Designing a nanobody against an Azospirillum helix-turn-helix regulator

The surface this nanobody covers has two parts: a helix bearing arginines and a small hydrophobic patch, and a neighboring strand whose backbone is open to hydrogen bonding. Both belong to the target, a helix-turn-helix transcriptional regulator from Azospirillum.

Target sequence: MSAGTDLMRVTNILCRERARQGRTQNEVARSMGRTQTTLSRYENGSMLPDVEALFQWAAALGGRVVVEFPKEDA

Starting binder: QVQLVESGGGLVQAGGSLRLSCAASGSLTDDDIVGWYRQAPGKQRELVAAIVSKIIKIYADSVKGRFTISRDNAKNTVYLQMNSLKPGDTAVYYCNLETEDGGIYYDYWGQGTQVTVSS

In silico complex, binder last:
């Protein structure tokens, strides 16, 4: 599983969560300190968020991205 | 055409623990995204936790540190361990599975299991 695939999976989840919450791209982008156009590009995949934007996006939706290493269960 | 069946819900006192299970009728792989959502009366369904990859998970801020999502692909089962339960955790909990085949996303939901936390 590549890092690019993992990033796209996270952005897809965040995009769907925004839609499920019934919030517009403009509302969420303002919460992130970004433009609606920038968030639109994140959601359609034409631009990848950097680490700061990704965490801001998750936080704007009331969530948090967590990196966990397997605890010898792998 | 995957069926998901949740179990493990029930009535529990605040501070208690429950473990929810979600049995999938088809094979689960690490490429599938699995998650738990919940819906309290009068509220929108909200994301509780998701497994994106072997090392990437997403949790709602309200449950981080108390809930743990995991899966066992050999048993085609997804789990939600819920500790330190609060009355605000009362909701119907739904299992979600997202699969992709040939560029097409498939989205599956269970019927839900009720969790009620009394104080």
């Amino acid at each position: 599983m590549s890092a690019g695939t993992d990033l796209m999976r996270v952005t897809n989840i965040l995009c769907r969560e925004r839609a499920r919450q019934g919030r517009t791209q403009n509302e969420v982008a303002r919460s992130m300190g970004r433009t609606q156009t920038t968030l639109s590009r994140y959601e359609n995949g034409s631009m990848l968020p950097d680490v700061e934007a990704l965490f801001q996006w998750a936080a704007a939706l009331g969530g948090r991205v967590v990196v966990e290493f397997p605890k010898e269960d792998a | 055409q995957v069926q998901l069946v949740e179990s493990g819900g029930g009535l529990v006192q605040a501070g208690g623990s429950l473990r929810l299970s979600c049995a999938a009728s088809g094979s689960l792989t690490d490429d599938d995204i699995v998650g738990w959502y919940r819906q309290a009366p009068g509220k929108q369904r909200e994301l509780v936790a998701a497994i994106v990859s072997k090392i990437i998970k997403i949790y709602a801020d309200s449950v981080k540190g108390r809930f743990t999502i995991s899966r066992d692909n050999a048993k085609n089962t997804v789990y939600l361990q819920m500790n330190s339960l609060k009355p605000g955790d009362t909701a119907v909990y739904y299992c979600n599975l997202e699969t992709e085949d040939g560029g097409i996303y498939y989205d599956y939901w269970g019927q839900g299991t009720q969790v009620t936390v009394s104080s």

Numbering is sequential along each chain, with no antibody scheme, and all substitutions are in the binder. Every structure and every effect on binding here is a computer prediction, not a measurement.

Binder Ile55 pairs its backbone with target Glu68 and touches target Pro70, while binder Asp107 has no steady contact. Could Ile55Val with Asp107Glu cost the binder some grip? No, the predicted grip stays about the same. Val55 keeps both contacts, and Glu107 forms a salt bridge to target Arg20 without evident benefit. The starting binder remains the working design, the basis for each variant until one improves on it.

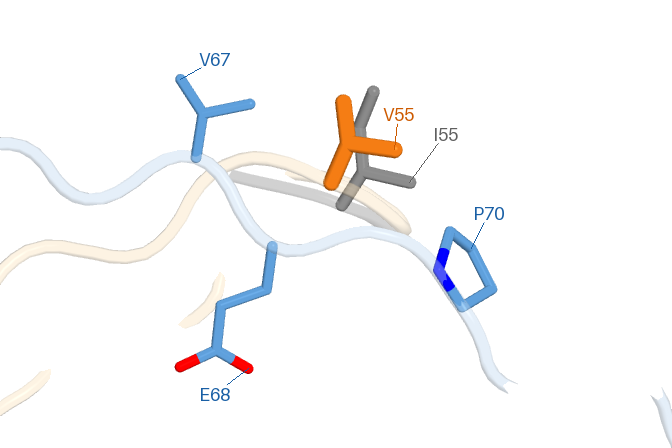
Ile55Val beside target Val67, Glu68 and Pro70, with the old side chain gray, the new one orange and target residues blue. Each close-up shows one of several predicted models, with close polar atoms joined by dashes; the text follows the consensus of the predictions, so the two can differ.

Binder Lys57 and Glu98 form salt bridges to target Glu68 and Arg16, respectively. What verdict describes the predicted effect of Lys57Ser with Glu98Leu? Decline. The variant has no reliable modelled position on the target, so contacts cannot explain why.

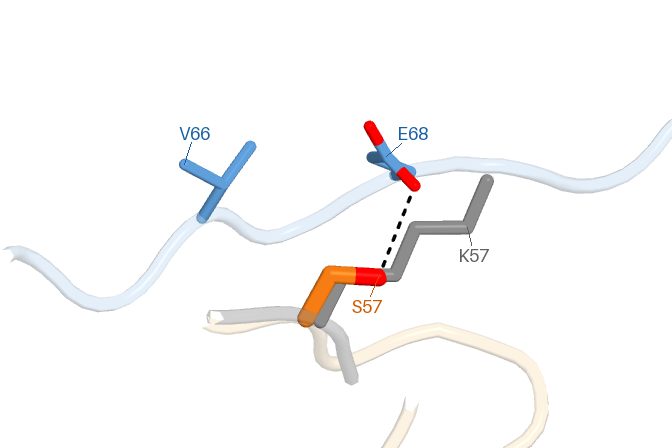
Lys57Ser beside target Val66 and Glu68.

Binder Asp31 and Val52 hold target Arg9, which binder Asp30 grazes, and binder Ile58 rests on target Ile13 and Val65. If we introduce Asp30Phe, Asp31Glu, Val52Gln and Ile58Glu, should the binder improve? No, expect a decline. Its placement becomes uncertain, perhaps because polar groups now face the hydrophobic patch.

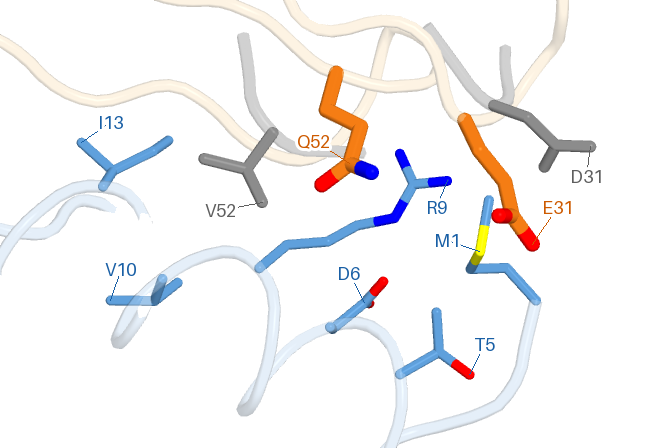
Val52Gln and Asp31Glu, overlaid on the earlier pose near target Arg9, Val10 and Ile13.

Binder Val52 nestles against target Arg9, Val10 and Ile13, and binder Ile55 against target Pro70. What do Val52Arg and Ile55Phe do to the interaction? They are predicted to loosen it. No dependable complex emerges, and both side chains may be too bulky.

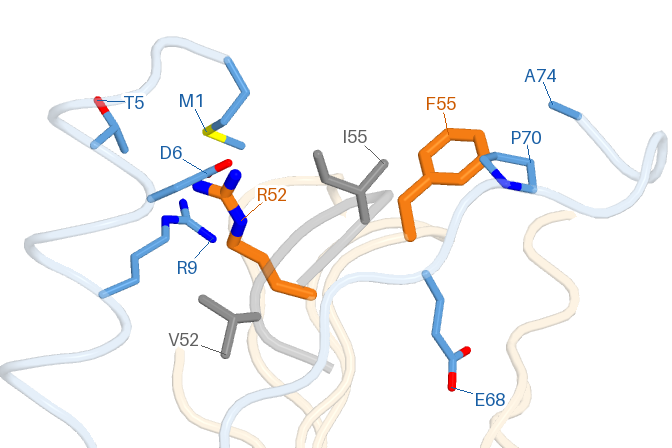
Val52Arg and Ile55Phe, overlaid on the earlier pose near target Asp6, Arg9 and Pro70.

Binder Ser53 and Tyr105 hydrogen-bond to target Asp6 and Asn12, respectively. Could Ser53Asp with Tyr105Glu weaken the grip? Yes, the predicted grip loosens. The arrangement is unresolved, though repulsion between the new Asp53 and target Asp6 is plausible.

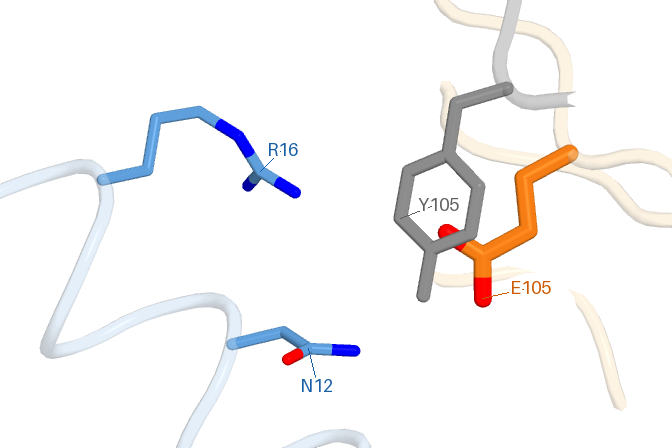
Tyr105Glu beside target Asn12 and Arg16.

Binder Ala50 brushes target Ile13, while binder Ile55 meets target Pro70. What is predicted for Ala50Glu with Ile55Asn? Decline. The binder finds no clear seat, possibly because a charge beside the hydrophobic patch is costly to bury.

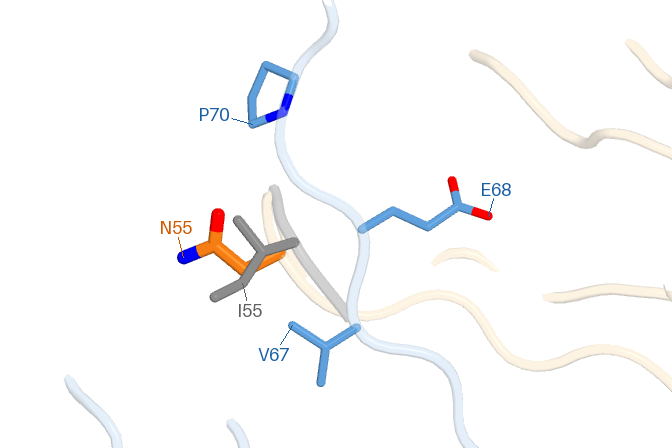
Ile55Asn, overlaid on the earlier pose near target Glu68 and Pro70.

Binder Val52 and Ile58 share target Ile13, while binder Ile55 and Tyr105 touch target Pro70 and Arg16. Should we expect improvement from Val52Ile, Ile55Leu, Ile58Val and Tyr105Asp? No, expect a decline, with no trustworthy geometry. Three substitutions stay hydrophobic, so shape may matter, but the new aspartate could equally be responsible.

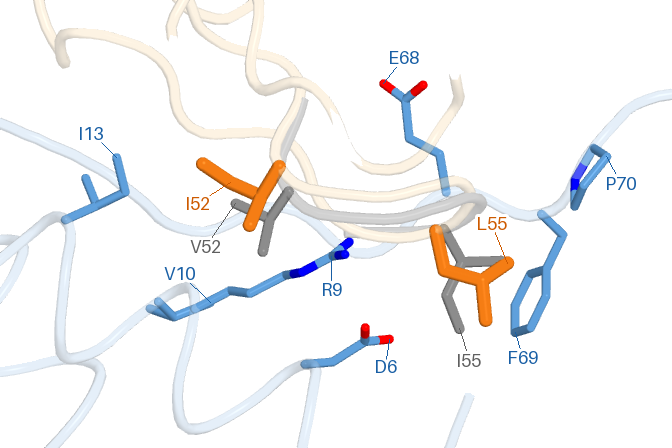
Ile55Leu and Val52Ile with target Arg9, Ile13, Glu68 and Pro70.

Binder Asp31 pairs with the charge of target Arg9, and binder Ile56 leans on target Asp6. How do Asp31Glu and Ile56His affect the interaction? The modelled interaction loosens and its geometry becomes doubtful. Histidine may be a poor replacement for an aliphatic side chain here.

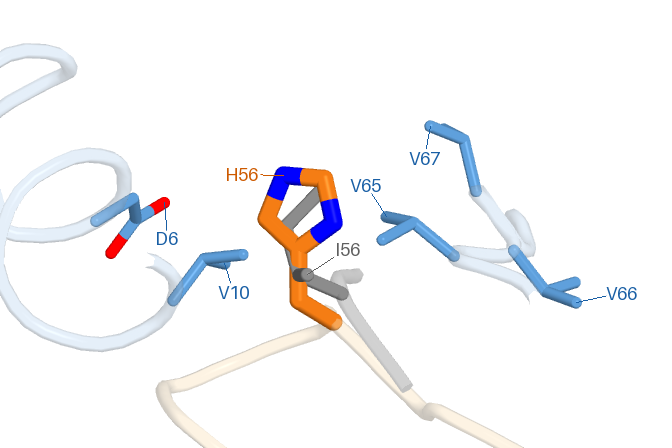
Ile56His, overlaid on the earlier pose near target Asp6, Val10 and Val65.

Binder Val52, Ser53 and Tyr105 contact the target helix, while binder Tyr59 pairs backbones with target Arg64 and covers target Val66. Could Val52Phe, Ser53Asp, Tyr59Arg and Tyr105Phe cost some grip? Yes, the computed grip loosens. With no settled pose, crowding at binder position 52 and like charges facing positions 53 and 59 are only suspects.

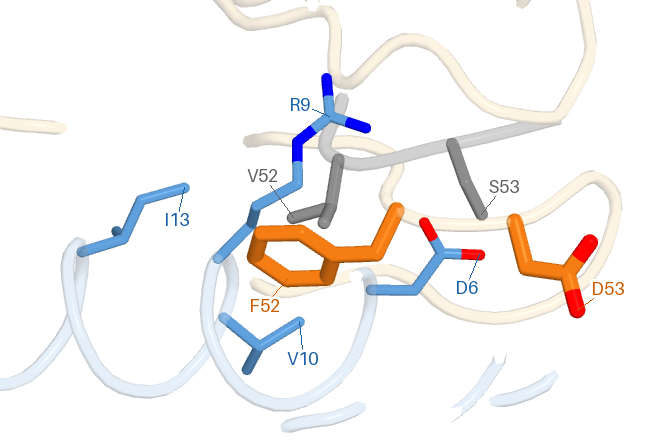
Val52Phe and Ser53Asp beside target Asp6, Arg9, Val10 and Ile13.

Binder Lys57 bridges to target Glu68, binder Glu98 and Tyr105 meet target Arg16, and binder Asp107 lacks a steady partner. Which word sums up the prediction for Lys57Thr, Glu98Gln, Tyr105Gly and Asp107Glu? Decline. The complex is too uncertain to reveal a cause.

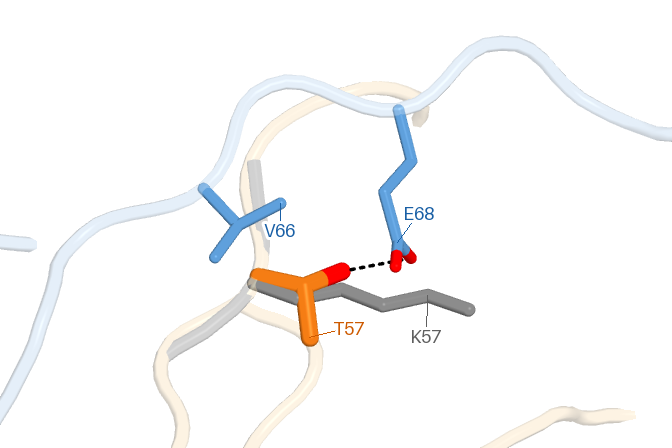
Lys57Thr beside target Val66 and Glu68.

Binder Ile58 and Tyr59 lie along the target strand, and binder Glu98 and Tyr105 against target Arg16. If we introduce Ile58Leu, Tyr59Glu, Glu98Tyr and Tyr105Arg, should binding improve? No, expect no meaningful change. Leu58 and Tyr98 preserve the packing, and Arg105 keeps the hydrogen bond to target Asn12. Glu59 gains a salt bridge to target Arg64 but sits near the like-charged target Glu68, while binder positions 31 and 98 lose their salt bridges. Gains and losses may cancel.

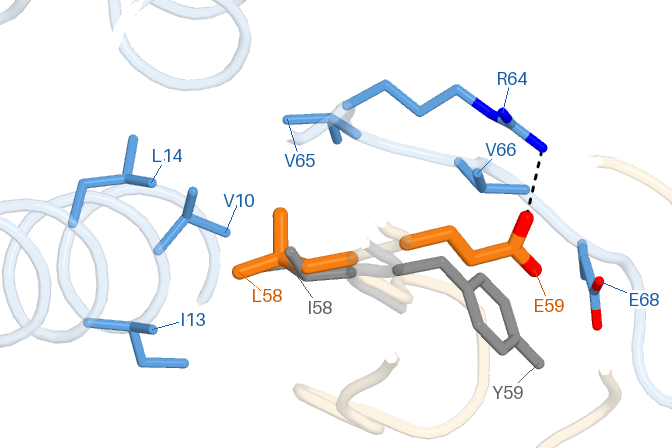
Tyr59Glu and Ile58Leu with target Ile13, Arg64, Val65 and Glu68.

Binder Ile56 touches target Asp6, and binder Tyr59 adjoins target Arg64 and Val66. What do Ile56Arg and Tyr59Lys do to the interaction? They loosen it in the prediction, leaving no convincing pose. Arg56 may bring charge too near hydrophobic surface, and Lys59 may repel target Arg64.

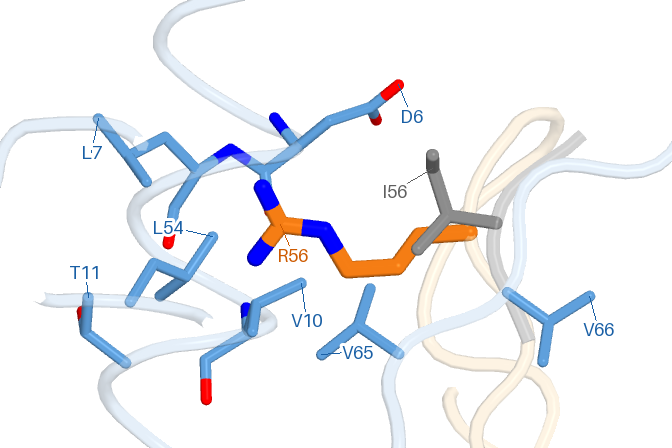
Ile56Arg, overlaid on the earlier pose near target Asp6, Leu7 and Val10.

Binder Ile55 rests on target Pro70, and binder Tyr105 contacts target Asn12 and Arg16. Could Ile55Thr with Tyr105Arg reduce the grip? No, the modelled grip holds about level. Thr55 retains the old contacts, whereas Arg105 loses the tyrosine's and approaches the positive target Arg16. This suggests that the tyrosine is dispensable.

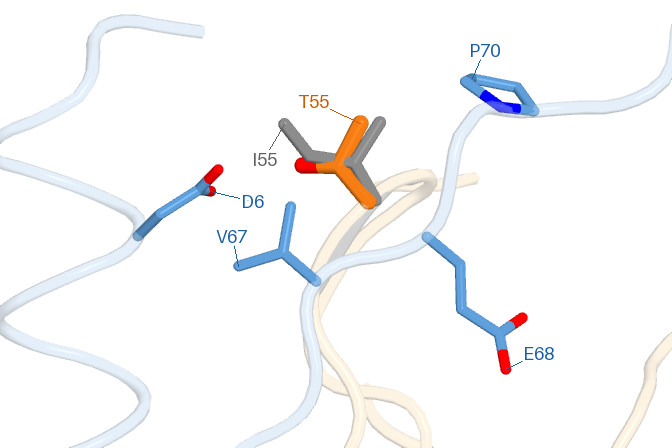
Ile55Thr beside target Val67, Glu68 and Pro70.

Binder Asp31 and Ser53 bond to target Arg9 and Asp6, while binder Asp30 and Lys54 only skim target Arg9 and Glu68. What verdict fits the computed effect of Asp30Gln, Asp31Asn, Ser53Gln and Lys54Ala? Decline. No firm placement is available to explain it, although glutamine might crowd binder position 53.

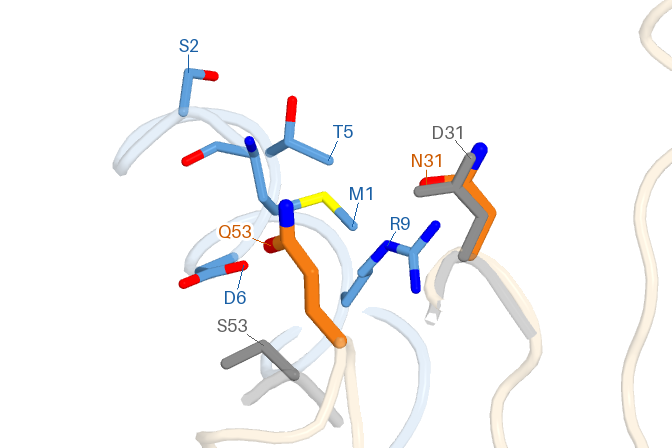
Asp31Asn and Ser53Gln, overlaid on the earlier pose near target Asp6 and Arg9.

Binder Val34 and Asp107 have no steady contacts, binder Ile55 touches target Pro70, and binder Glu98 bridges to target Arg16. Should Val34Gly, Ile55Val, Glu98Leu and Asp107Glu improve the binder? Yes, a large improvement is expected, and this becomes the working design. Val55 now lies against target Glu68 and Phe69, Leu98 rests on target Arg16, and Glu107 bridges to target Arg16 and Arg20. Binder Tyr59 gains a hydrogen bond to target Glu68, while binder Ser53 loses its own to target Asp6.

Ile55Val and Asp107Glu are about neutral as a pair, so the gain appears to need Val34Gly, Glu98Leu or both. Leucine may cover the arginine's hydrocarbon stem while Glu107 takes over pairing with its charge.

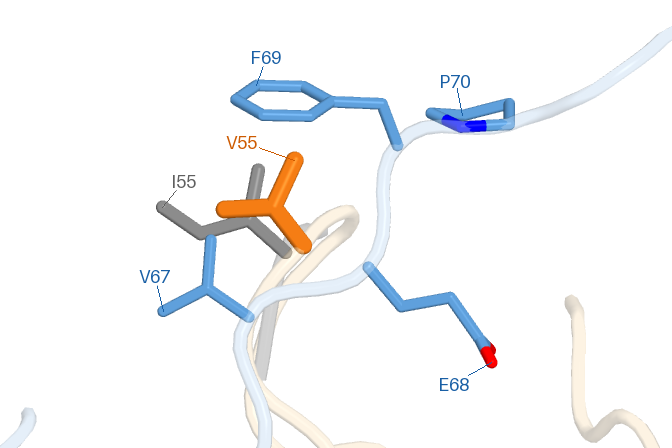
Ile55Val beside target Glu68, Phe69 and Pro70.

Binder Ile33 sits against target Arg9 and Ile13, and binder Ser53 now has no steady partner. What do Ile33Val and Ser53Gly do to the interaction? They are predicted to tighten it, and both join the working design. Val33 keeps both contacts and Gly53 makes no steady one. Binder Val52 reaches target Asp6, while binder Ile58 leaves target Val65. Smaller side chains may let the loops settle against the helix.

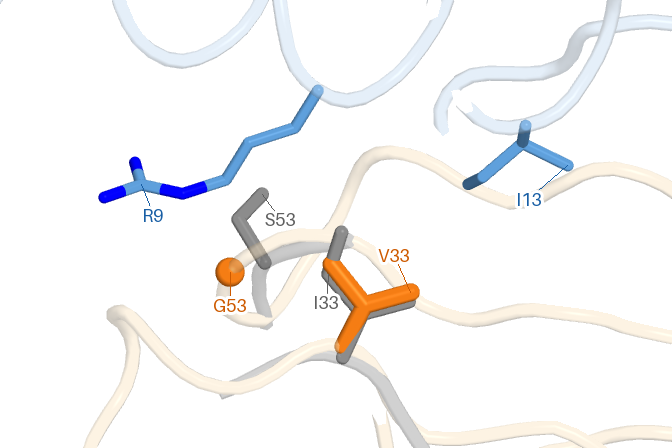
Ile33Val and Ser53Gly with target Arg9 and Ile13.

Binder Asp31 and Lys57 form salt bridges to target Arg9 and Glu68. Binder Tyr105 now only grazes target Asn12 and Arg16, and binder Leu28 has no steady contact. Could Leu28Ile, Asp31Arg, Lys57Ser and Tyr105Pro cost some grip? No, the predicted grip tightens, and all four are carried forward. Arg31 keeps a backbone hydrogen bond to target Arg9 despite their like charges. Ser57 keeps the backbone pairing with target Val66 and hydrogen-bonds to target Glu68. Ile28 and Pro105 make no lasting contact, but binder Ile56 now touches target Val10. Neither salt bridge seems essential, and the added packing may help, though no single substitution can be credited.

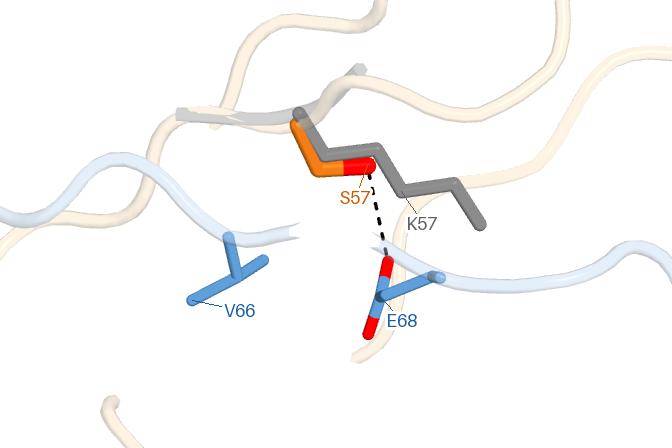
Lys57Ser beside target Val66 and Glu68.

Binder Arg31 and Ser57 bond to target Arg9 and Glu68, binder Gly53 brushes target Asp6, and binder Asp101 lacks a steady contact. What is predicted for Arg31Asp, Gly53Ser, Ser57Thr and Asp101Arg? Decline, and a steep one. Asp31 regains its salt bridge, Ser53 regains its hydrogen bond, Thr57 adds packing against target Glu68, and Arg101 finds no partner. However, binder Val33, Leu47 and Ile56 lose touch with target Ile13, Glu17 and Val10, respectively. That packing may outweigh the restored polar bonds.

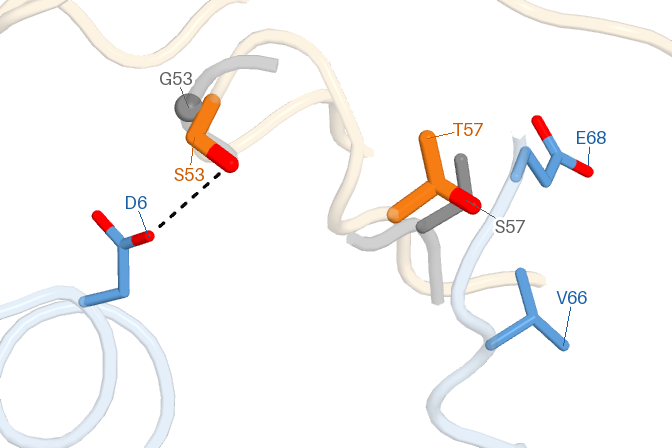
Ser57Thr and Gly53Ser with target Asp6, Val66 and Glu68.

Binder Ser57 bonds to target Val66 and Glu68, and binder Leu98 rests on target Arg16. If we introduce Ser57Thr and Leu98Met, should the binder improve? No, expect a decline. Thr57 keeps both bonds, but Met98 scarcely reaches target Asn12 and Arg16. Binder Arg31, Leu47 and Ile56 also lose packing against the helix, which suggests that one or both substitutions shift the fit.

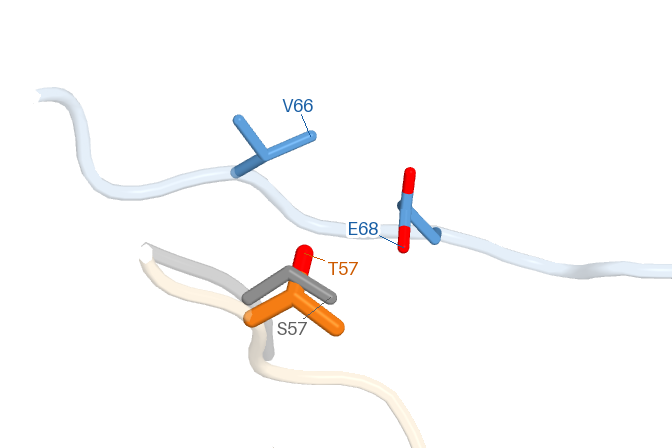
Ser57Thr beside target Val66 and Glu68.

The best design overall carries Leu28Ile, Asp31Arg, Ile33Val, Val34Gly, Ser53Gly, Ile55Val, Lys57Ser, Glu98Leu, Tyr105Pro and Asp107Glu. Its interface is confidently modelled, and it is predicted to bind far better than the starting binder.

Its sequence: QVQLVESGGGLVQAGGSLRLSCAASGSITDRDVGGWYRQAPGKQRELVAAIVGKVISIYADSVKGRFTISRDNAKNTVYLQMNSLKPGDTAVYYCNLLTEDGGIPYEYWGQGTQVTVSS

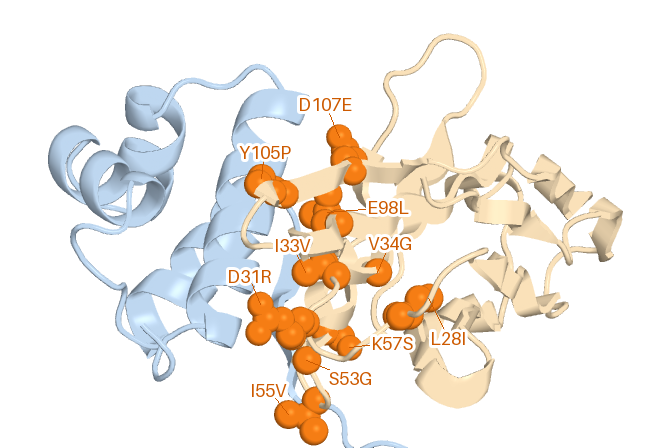
The whole final complex, with the target pale blue, the binder pale orange and side chains that differ from the start as orange spheres.

Against this target, the predictions favor a binder that runs CDR2 and the adjoining framework along the exposed strand, pairing the backbones of positions 55, 57, 59 and 61 with target Glu68, Val66, Arg64 and Gly62. The favored combination has valine at 55, serine at 57 and tyrosine at 59. Aliphatic side chains at binder positions 33, 52, 56 and 58 cover target Arg9, Val10 and Ile13, with glycine at binder position 53. Binder Leu98 and Glu107 give target Arg16 both packing and an opposite charge, while binder Glu100 pairs with target Arg9.

The predictions disfavor variants with bulky or polar residues at binder position 52, charges at 50, 56 or 58, larger residues at 53, positive charge at 59, or threonine at 57. Each of these is seen only alongside other substitutions, so the cautions are inferences. Overall, the predictions favor preserving backbone pairing and close helix packing over keeping every salt bridge.